A binder for this SnoaL-like domain-containing protein from Hypocreales faces a mixed chemical problem. Oily side chains on the target's strands and helices lie beside acidic ones, and covering the former can mean stripping water from the latter. Our binder is a nanobody, with three binding loops called CDR1, CDR2 and CDR3. Every structure and every change in binding here comes from computation, not experiment.

Target sequence: MRFSAALFASASTSLVATALAEEPFQQWWYRTAEAVALFPNVTGWEAAFDDLISPDAKVTFNARELDVEGLKAYWRTIPPIIERDYDFVILTMNDAVGLPAEEGRGGSAFMTGTEVGRYKGQNRTMTARQALFAIFNDDRKAIEWHEVVNTLQ

Starting nanobody: QVQLVETGGGLVQAGGSLRLSCAASGSTSSIKLMGWFRQAPGKEREFVATIVWSSGTTYYADSVKGRFTISRDNGKNMVYLQMHSLKPEDTAIYYCAANNNGRYFTPGSIDYWGQGTQVTVSS

Predicted starting complex, target first:
């Protein structure tokens, strides 16, 4: 989205003749999806989660309805399990697609990823596939968050 | 902090071989995972191989399995990538990587990166 200088000169007192360019929703989502793919497995993820997801968001996980605190509580259980059971996990973000809303700063967002983990002490790997669909409001906070994870081992 | 230095890159004909080395120095006693990523022009860094430091367990990307071997030198904090049957699509900057926190070995989770060494495979 690009703003003309004339449009924003009437609404803003300080901006240069070129419009202020906010990061387009698609580019913002590509960058954000890479971070989300690592939740909860990076330092500081809870603060990033709180910045990204509205506390009132509608959440589903594998067709189960949760509240936002329920999703966060579930994710807190993951890092200890990874540390206990795996030598390593390799994560690949396969795709990320964002469609800006007709008006405002929000939009619809989609991503997929694949995780491959090597079980400690075994010649065996786990593969998980994940997909996320989310809807973001004008503050770029998710108001809907719908995950599907294939947890077959 | 940990510093990683790669050596051994260069130009090689398709079908040829090359050996990359990575020396780790600094506060290396807590390294859990070491390995290699690569980045071709215009692409994202992609995983190549990893070795679990304590056990020597190795894992390879499908695209290099059977052609590349990762190994370590006990006691020298060295990791090697022996590359055979090189193809033009192996052309990339190869980065050494090390992790001492967590089990994720993915670009966004890597604690330490080397500066990279160029590998060019001519047709």
């Amino acid at each position: 989205m690009r703003f003309s200088a004339a449009l924003f000169a009437s609404a803003s007192t300080s901006l240069v003749a070129t419009a202020l360019a906010e990061e387009p929703f698609q580019q913002w989502w590509y960058r954000t999806a890479e971070a989300v793919a690592l939740f909860p497995n990076v330092t500081g993820w809870e603060a990033a989660f709180d910045d990204l997801i509205s506390p009132d968001a509608k959440v589903t996980f594998n067709a189960r309805e949760l509240d936002v605190e329920g999703l966060k509580a579930y994710w807190r259980t993951i890092p200890p399990i990874i540390e206990r059971d795996y030598d390593f996990v390799i994560l690949t973000m396969n795709d990320a697609v964002g469609l800006p809303a007709e008006e405002g700063r929000g939009g619809s967002a989609f991503m997929t990823g694949t995780e491959v983990g090597r079980y400690k002490g075994q010649n065996r790997t786990m593969t998980a596939r994940q997909a996320l669909f989310a809807i973001f409001n004008d503050d770029r906070k998710a108001i809907e968050w719908h995950e599907v994870v294939n947890t077959l081992q | 902090q940990v510093q990683l230095v790669e050596t051994g890159g260069g130009l090689v004909q398709a079908g040829g071989s090359l050996r990359l080395s990575c020396a780790a120095s600094g506060s290396t006693s807590s390294i859990k995972l070491m390995g290699w990523f690569r980045q071709a022009p215009g692409k994202e860094r992609e995983f190549v191989a990893t070795i679990v430091w304590s056990s020597g367990t190795t894992y390879y990307a499908d695209s290099v399995k059977g052609r590349f071997t990762i190994s370590r030198d006990n006691g020298k904090n060295m990791v090697y990538l022996q590359m055979h049957s090189l193809k033009p699509e192996d052309t990339a900057i190869y980065y050494c990587a090390a992790n001492n926190n967590g089990r994720y070995f993915t670009p966004g989770s890597i604690d330490y990166w080397g500066q990279g060494t160029q590998v060019t495979v001519s047709s």

Numbering runs sequentially along each chain rather than by an antibody scheme. All mutations are in the nanobody, and each candidate is compared with the parent sequence, the best design so far.

## Candidate 1: Thr58

Does Thr58 to Ala make the binder less sticky in the model? Prediction: yes, far less, with no reliable bound structure. In the parent, this CDR2 threonine only grazes target Arg118, so its contacts do not explain such a large loss.

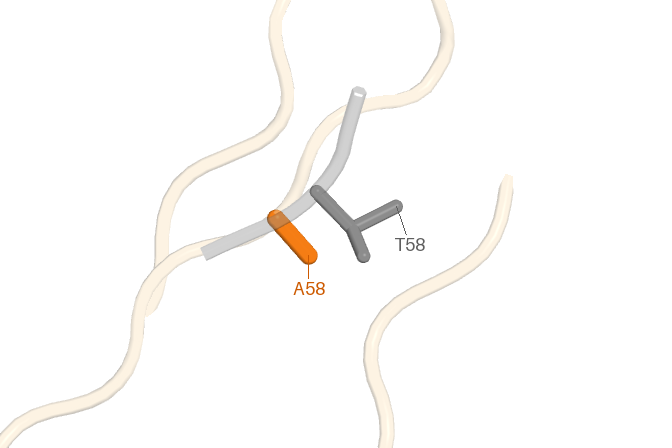
Thr58 to Ala, with the old side chain gray and the new one orange; target residues, blue in these close-ups, are too distant to appear here. Only one of the repeated predictions is pictured each time, with dashes for its possible hydrogen bonds; some don't hold up in repeat predictions, and the text doesn't count them.

## Candidate 2: Lys32

Is the Lys32 to Arg variant expected to bind worse? Prediction: yes, far worse. Lys32 in CDR1 forms a salt bridge with target Glu83. Arginine keeps the charge, yet no convincing complex emerges, perhaps because its broader tip fits poorly.

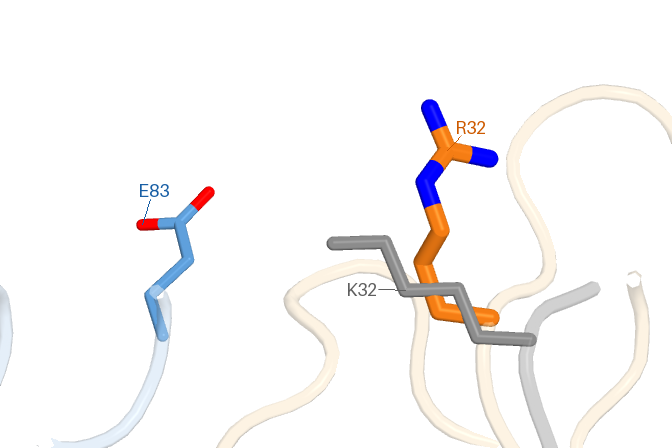
Lys32 to Arg beside target Glu83.

## Candidate 3: Tyr59

Does Tyr59 to Arg give a stronger predicted binder? Prediction: no, a much weaker one, without a dependable placement. This CDR2 ring rests on target Phe88, Ile90 and Val116, an oily patch that probably suits it better than a flexible, charged chain.

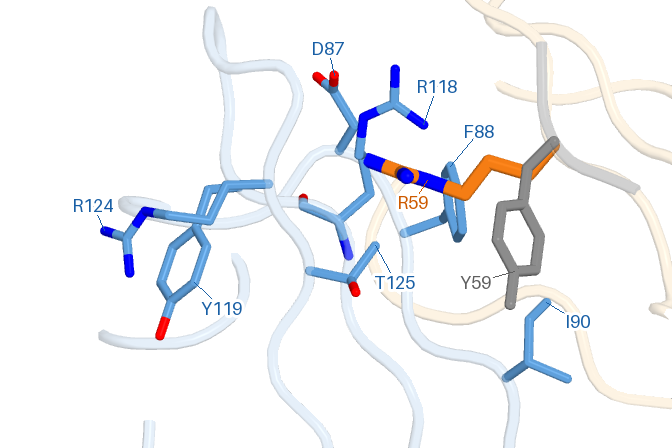
Tyr59 to Arg, overlaid on the parent's pose, near target Phe88, Ile90 and Arg118.

## Candidate 4: Thr106

With Thr106 to Val, does the modelled grip loosen? Prediction: yes, greatly, and the binding position becomes uncertain. Thr106 in CDR3 touches target Leu38 and Leu91 and hydrogen-bonds to the latter's backbone. Valine has a similar shape but no hydroxyl, so it may give up that bond for little in return.

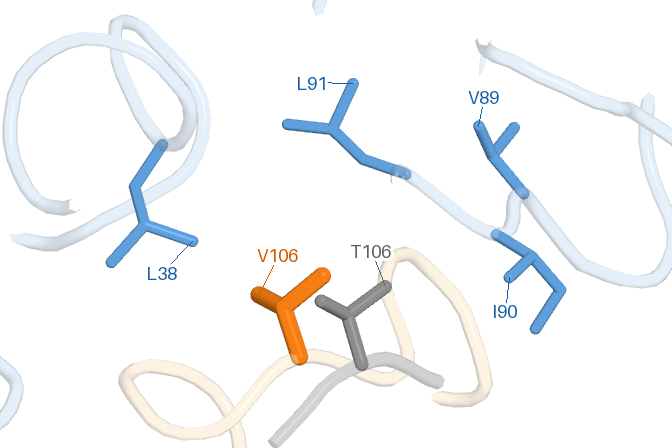
Thr106 to Val near target Leu38 and Leu91.

## Candidate 5: Tyr104

Should we expect Tyr104 to Ile to bind worse? Prediction: no, better. In CDR3, isoleucine keeps tyrosine's packing against target Asn41, Ile82, Val89 and Leu91, but loses the hydrogen bonds to target Asn41 and Glu115. Those bonds may barely repay the cost of displacing water. Ile104 joins the parent sequence.

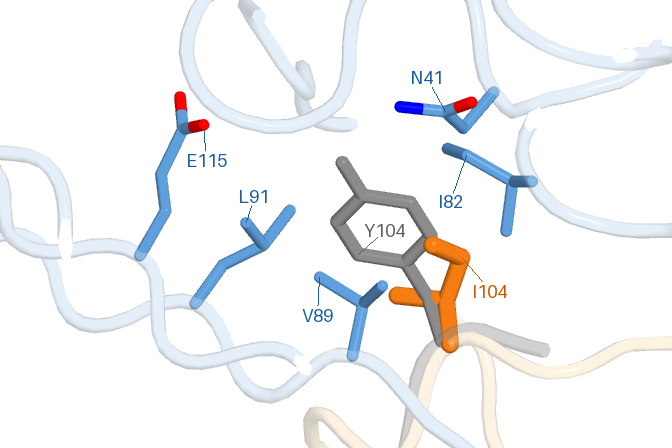
Tyr104 to Ile among target Asn41, Ile82, Val89, Leu91 and Glu115.

## Candidate 6: Ile104 and Thr106

Do Ile104 to Val and Thr106 to Met together strengthen predicted binding? Prediction: no, it is about equivalent. The shorter valine loses target Val89. Methionine gives up the backbone hydrogen bond but reaches target Ala37, while binder Phe105 gains contact with target Ile90. Gains may offset losses, and neither mutation is kept.

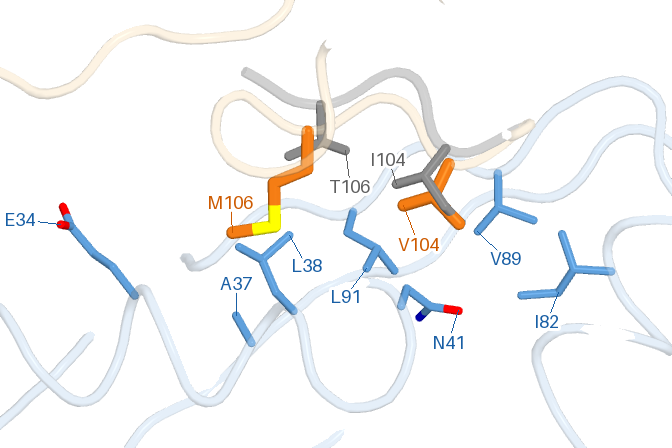
Ile104 to Val and Thr106 to Met near target Ala37, Leu38, Val89 and Leu91.

## Candidate 7: Phe105

Is the binder computed to be less sticky with Phe105 to Leu? Prediction: no, about equally sticky. This CDR3 position keeps its backbone hydrogen bond to target Val89. Leucine adds packing on target Phe88 and Ile90, while binder Tyr59 loses target Val116, an apparently even trade. Phe105 stays.

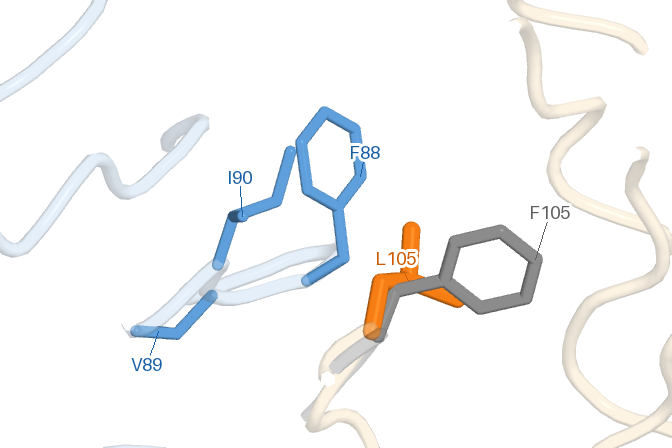
Phe105 to Leu beside target Phe88, Val89 and Ile90.

## Candidate 8: Val52

Will Val52 to His bind worse in the model? Prediction: yes, far worse, with no trustworthy complex. Val52 in CDR2 sits against target Asp87 and Phe88, where a ring may simply be too bulky.

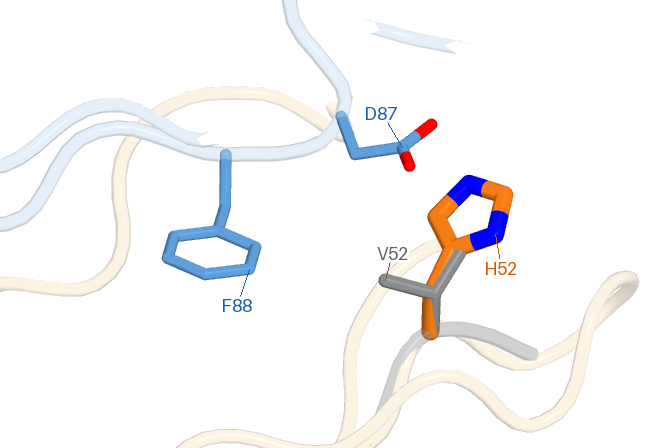
Val52 to His, overlaid on the parent's pose, beside target Asp87 and Phe88.

## Candidate 9: Asn100

Is Asn100 to Ala predicted to bind more strongly than the parent? Prediction: yes, more strongly. Neither residue makes lasting contact with the target, so the interface offers no explanation, though an effect on the shape of CDR3 is possible. Ala100 is carried forward.

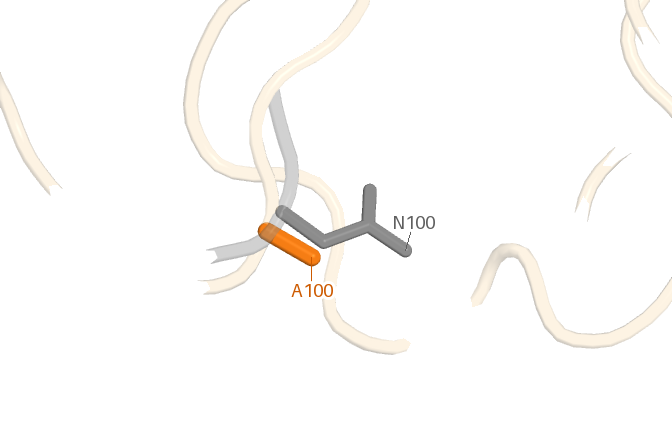
Asn100 to Ala, with no target residue near enough to draw.

## Candidate 10: Ile104

Does the reversal Ile104 to Tyr reduce modelled stickiness? Prediction: no, it is about equal. The hydrogen bonds to target Asn41 and Glu115 return, and binder Phe105 picks up target Ile90. Isoleucine's earlier advantage is not seen alongside Ala100, so it may depend on the surrounding loop. The parent keeps Ile104.

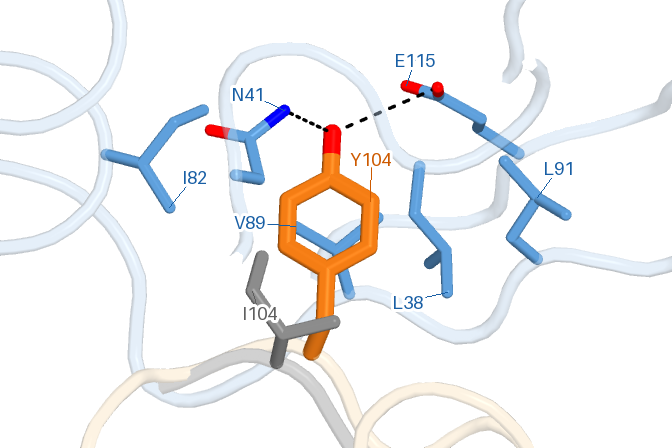
Ile104 to Tyr among target Asn41, Ile82, Val89, Leu91 and Glu115.

## Candidate 11: Tyr59 and Ser109

Are Tyr59 to Met and Ser109 to Asp expected to worsen binding? Prediction: yes, severely, leaving no reliable placement. Methionine removes the flat ring from target Phe88, Ile90 and Val116. Aspartate puts a charge where CDR3's Ser109 brushes target Leu38 and Asn41. Either could be responsible.

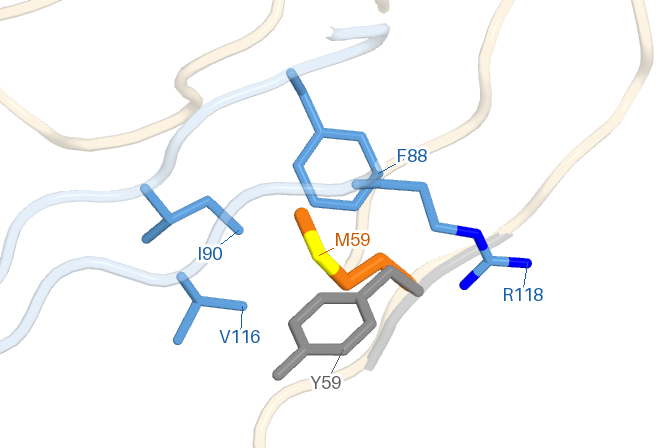
Tyr59 to Met, overlaid on the parent's pose, near target Phe88, Ile90, Val116 and Arg118.

## Candidate 12: Gly102 and Thr106

Do Gly102 to His and Thr106 to Val make a stronger predicted binder? Prediction: no, a weaker one. Gly102 in CDR3 skims target Glu83, and histidine adds only a faint touch on target Asn41. Val106 gains target Ile90 but loses target Leu38 and the bond to the Leu91 backbone. Valine's earlier result makes it a suspect, but histidine may contribute.

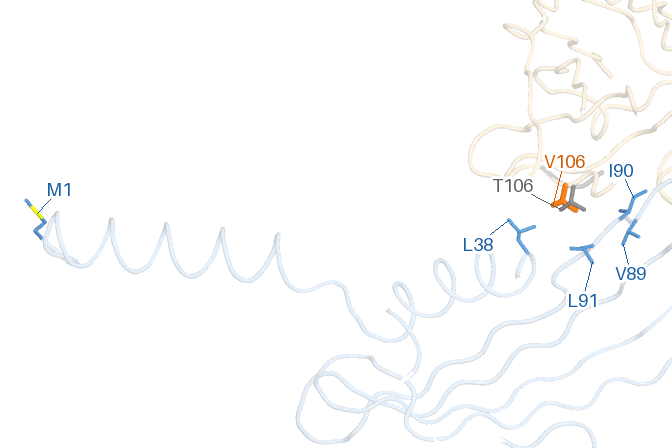
Thr106 to Val near target Leu38, Ile90 and Leu91.

## Candidate 13: Val52 and Ile104

With Val52 to Asp and Ile104 to Tyr, does the modelled binder become less sticky? Prediction: no, it becomes stickier. Tyr104 regains its hydrogen bonds and also reaches target Leu38. Asp52 loses target Phe88 and stays against target Asp87 despite their like charges, while binder Thr57 now hydrogen-bonds to that aspartate and packs on target Phe88.

Tyrosine alone made little difference to this parent, which points to Asp52 or the combination, perhaps acting through Thr57. Both mutations enter the parent sequence.

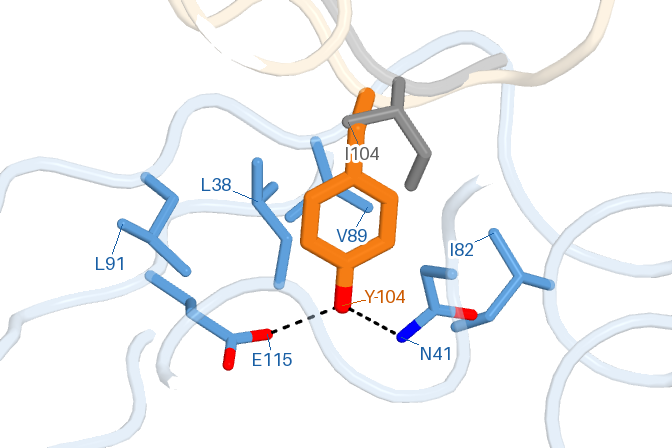
Ile104 to Tyr among target Leu38, Asn41, Ile82, Val89, Leu91 and Glu115.

## Candidate 14: Phe105

On this parent, is Phe105 to Leu expected to bind worse? Prediction: yes, far worse. Leucine keeps the backbone bond and the contact with target Ile90, and adds target Phe88. However, binder Arg103 loses target Ile82, and binder Tyr104 loses target Leu38. Since the same mutation was neutral earlier, the ring may matter for positioning its present neighbors.

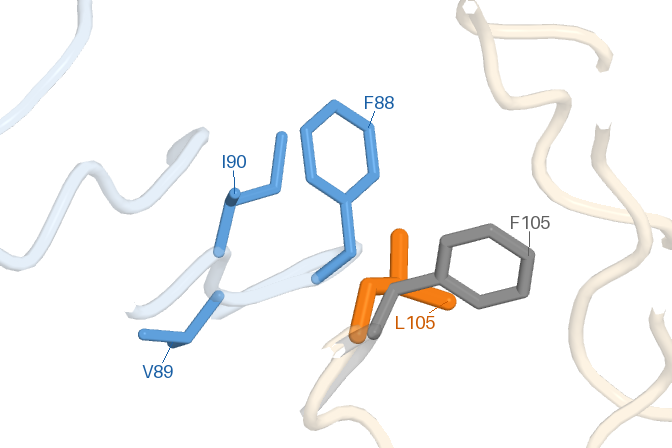
Phe105 to Leu beside target Phe88, Val89 and Ile90.

## Candidate 15: Gly102

Does Gly102 to Arg strengthen computed binding? Prediction: no, it weakens it. Glycine has no steady target contact here. Arginine merely brushes target Asn41, Val42 and Thr43, while binder Tyr104 loses target Leu38. A large side chain may disturb the loop without finding a useful partner.

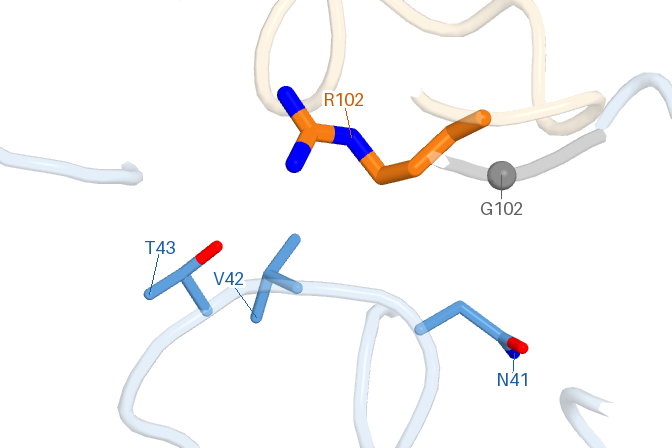
Gly102 to Arg near target Asn41, Val42 and Thr43.

## Candidate 16: Arg103

Does Arg103 to Phe loosen the predicted hold? Prediction: yes, greatly. Phenylalanine in this CDR3 position still touches target Ile82 and Glu83 and keeps the backbone bond to target Val89. It cannot replace arginine's salt bridge to target Glu83 or its hydrogen bond to the backbone of target Asp87. The binder shifts and its Lys32 salt bridge also breaks, suggesting that arginine anchors this region.

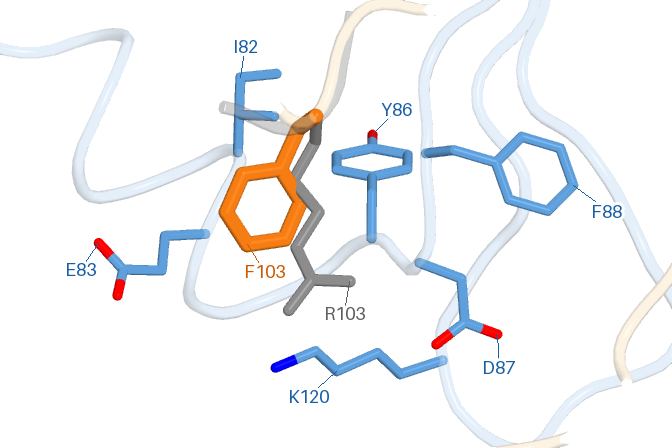
Arg103 to Phe near target Ile82, Glu83 and Asp87.

## What this target wants

The best design is candidate 13, which differs from the start by Val52 to Asp and Asn100 to Ala, with Tyr104 restored. It is predicted to bind far better than the start, though confidence in its interface is only moderate.

Final nanobody: QVQLVETGGGLVQAGGSLRLSCAASGSTSSIKLMGWFRQAPGKEREFVATIDWSSGTTYYADSVKGRFTISRDNGKNMVYLQMHSLKPEDTAIYYCAANANGRYFTPGSIDYWGQGTQVTVSS

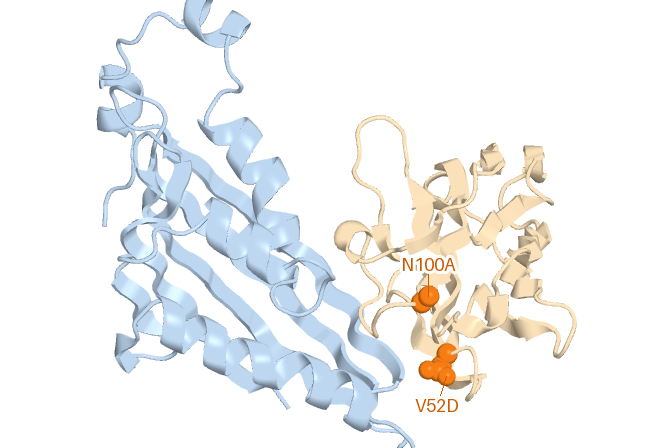
The final complex, with the target pale blue, the binder pale orange and side chains that differ from the start as orange spheres.

The predictions favor a CDR3 that pairs with the target's strand, with backbone hydrogen bonds from binder Arg103 and Phe105 to target Val89. They favor positive charge facing target Glu83, specifically Lys32 and Arg103, and aromatic rings at binder positions 59 and 105 over the oily patch around target Ile90.

Binder position 104 accepts tyrosine or isoleucine against target Ile82, Val89 and Leu91. Threonine suits position 106, although methionine is tolerated together with Val104. Small side chains are favored nearby, namely Ala100 and Gly102, and in CDR2 the predictions favor keeping Thr58 and pairing Asp52 with Tyr104.

They argue against bulk at binder positions 52 and 102, valine at 106, and removing the charge at 103. They also caution against assuming that a mutation tolerated in one parent will be tolerated in the next.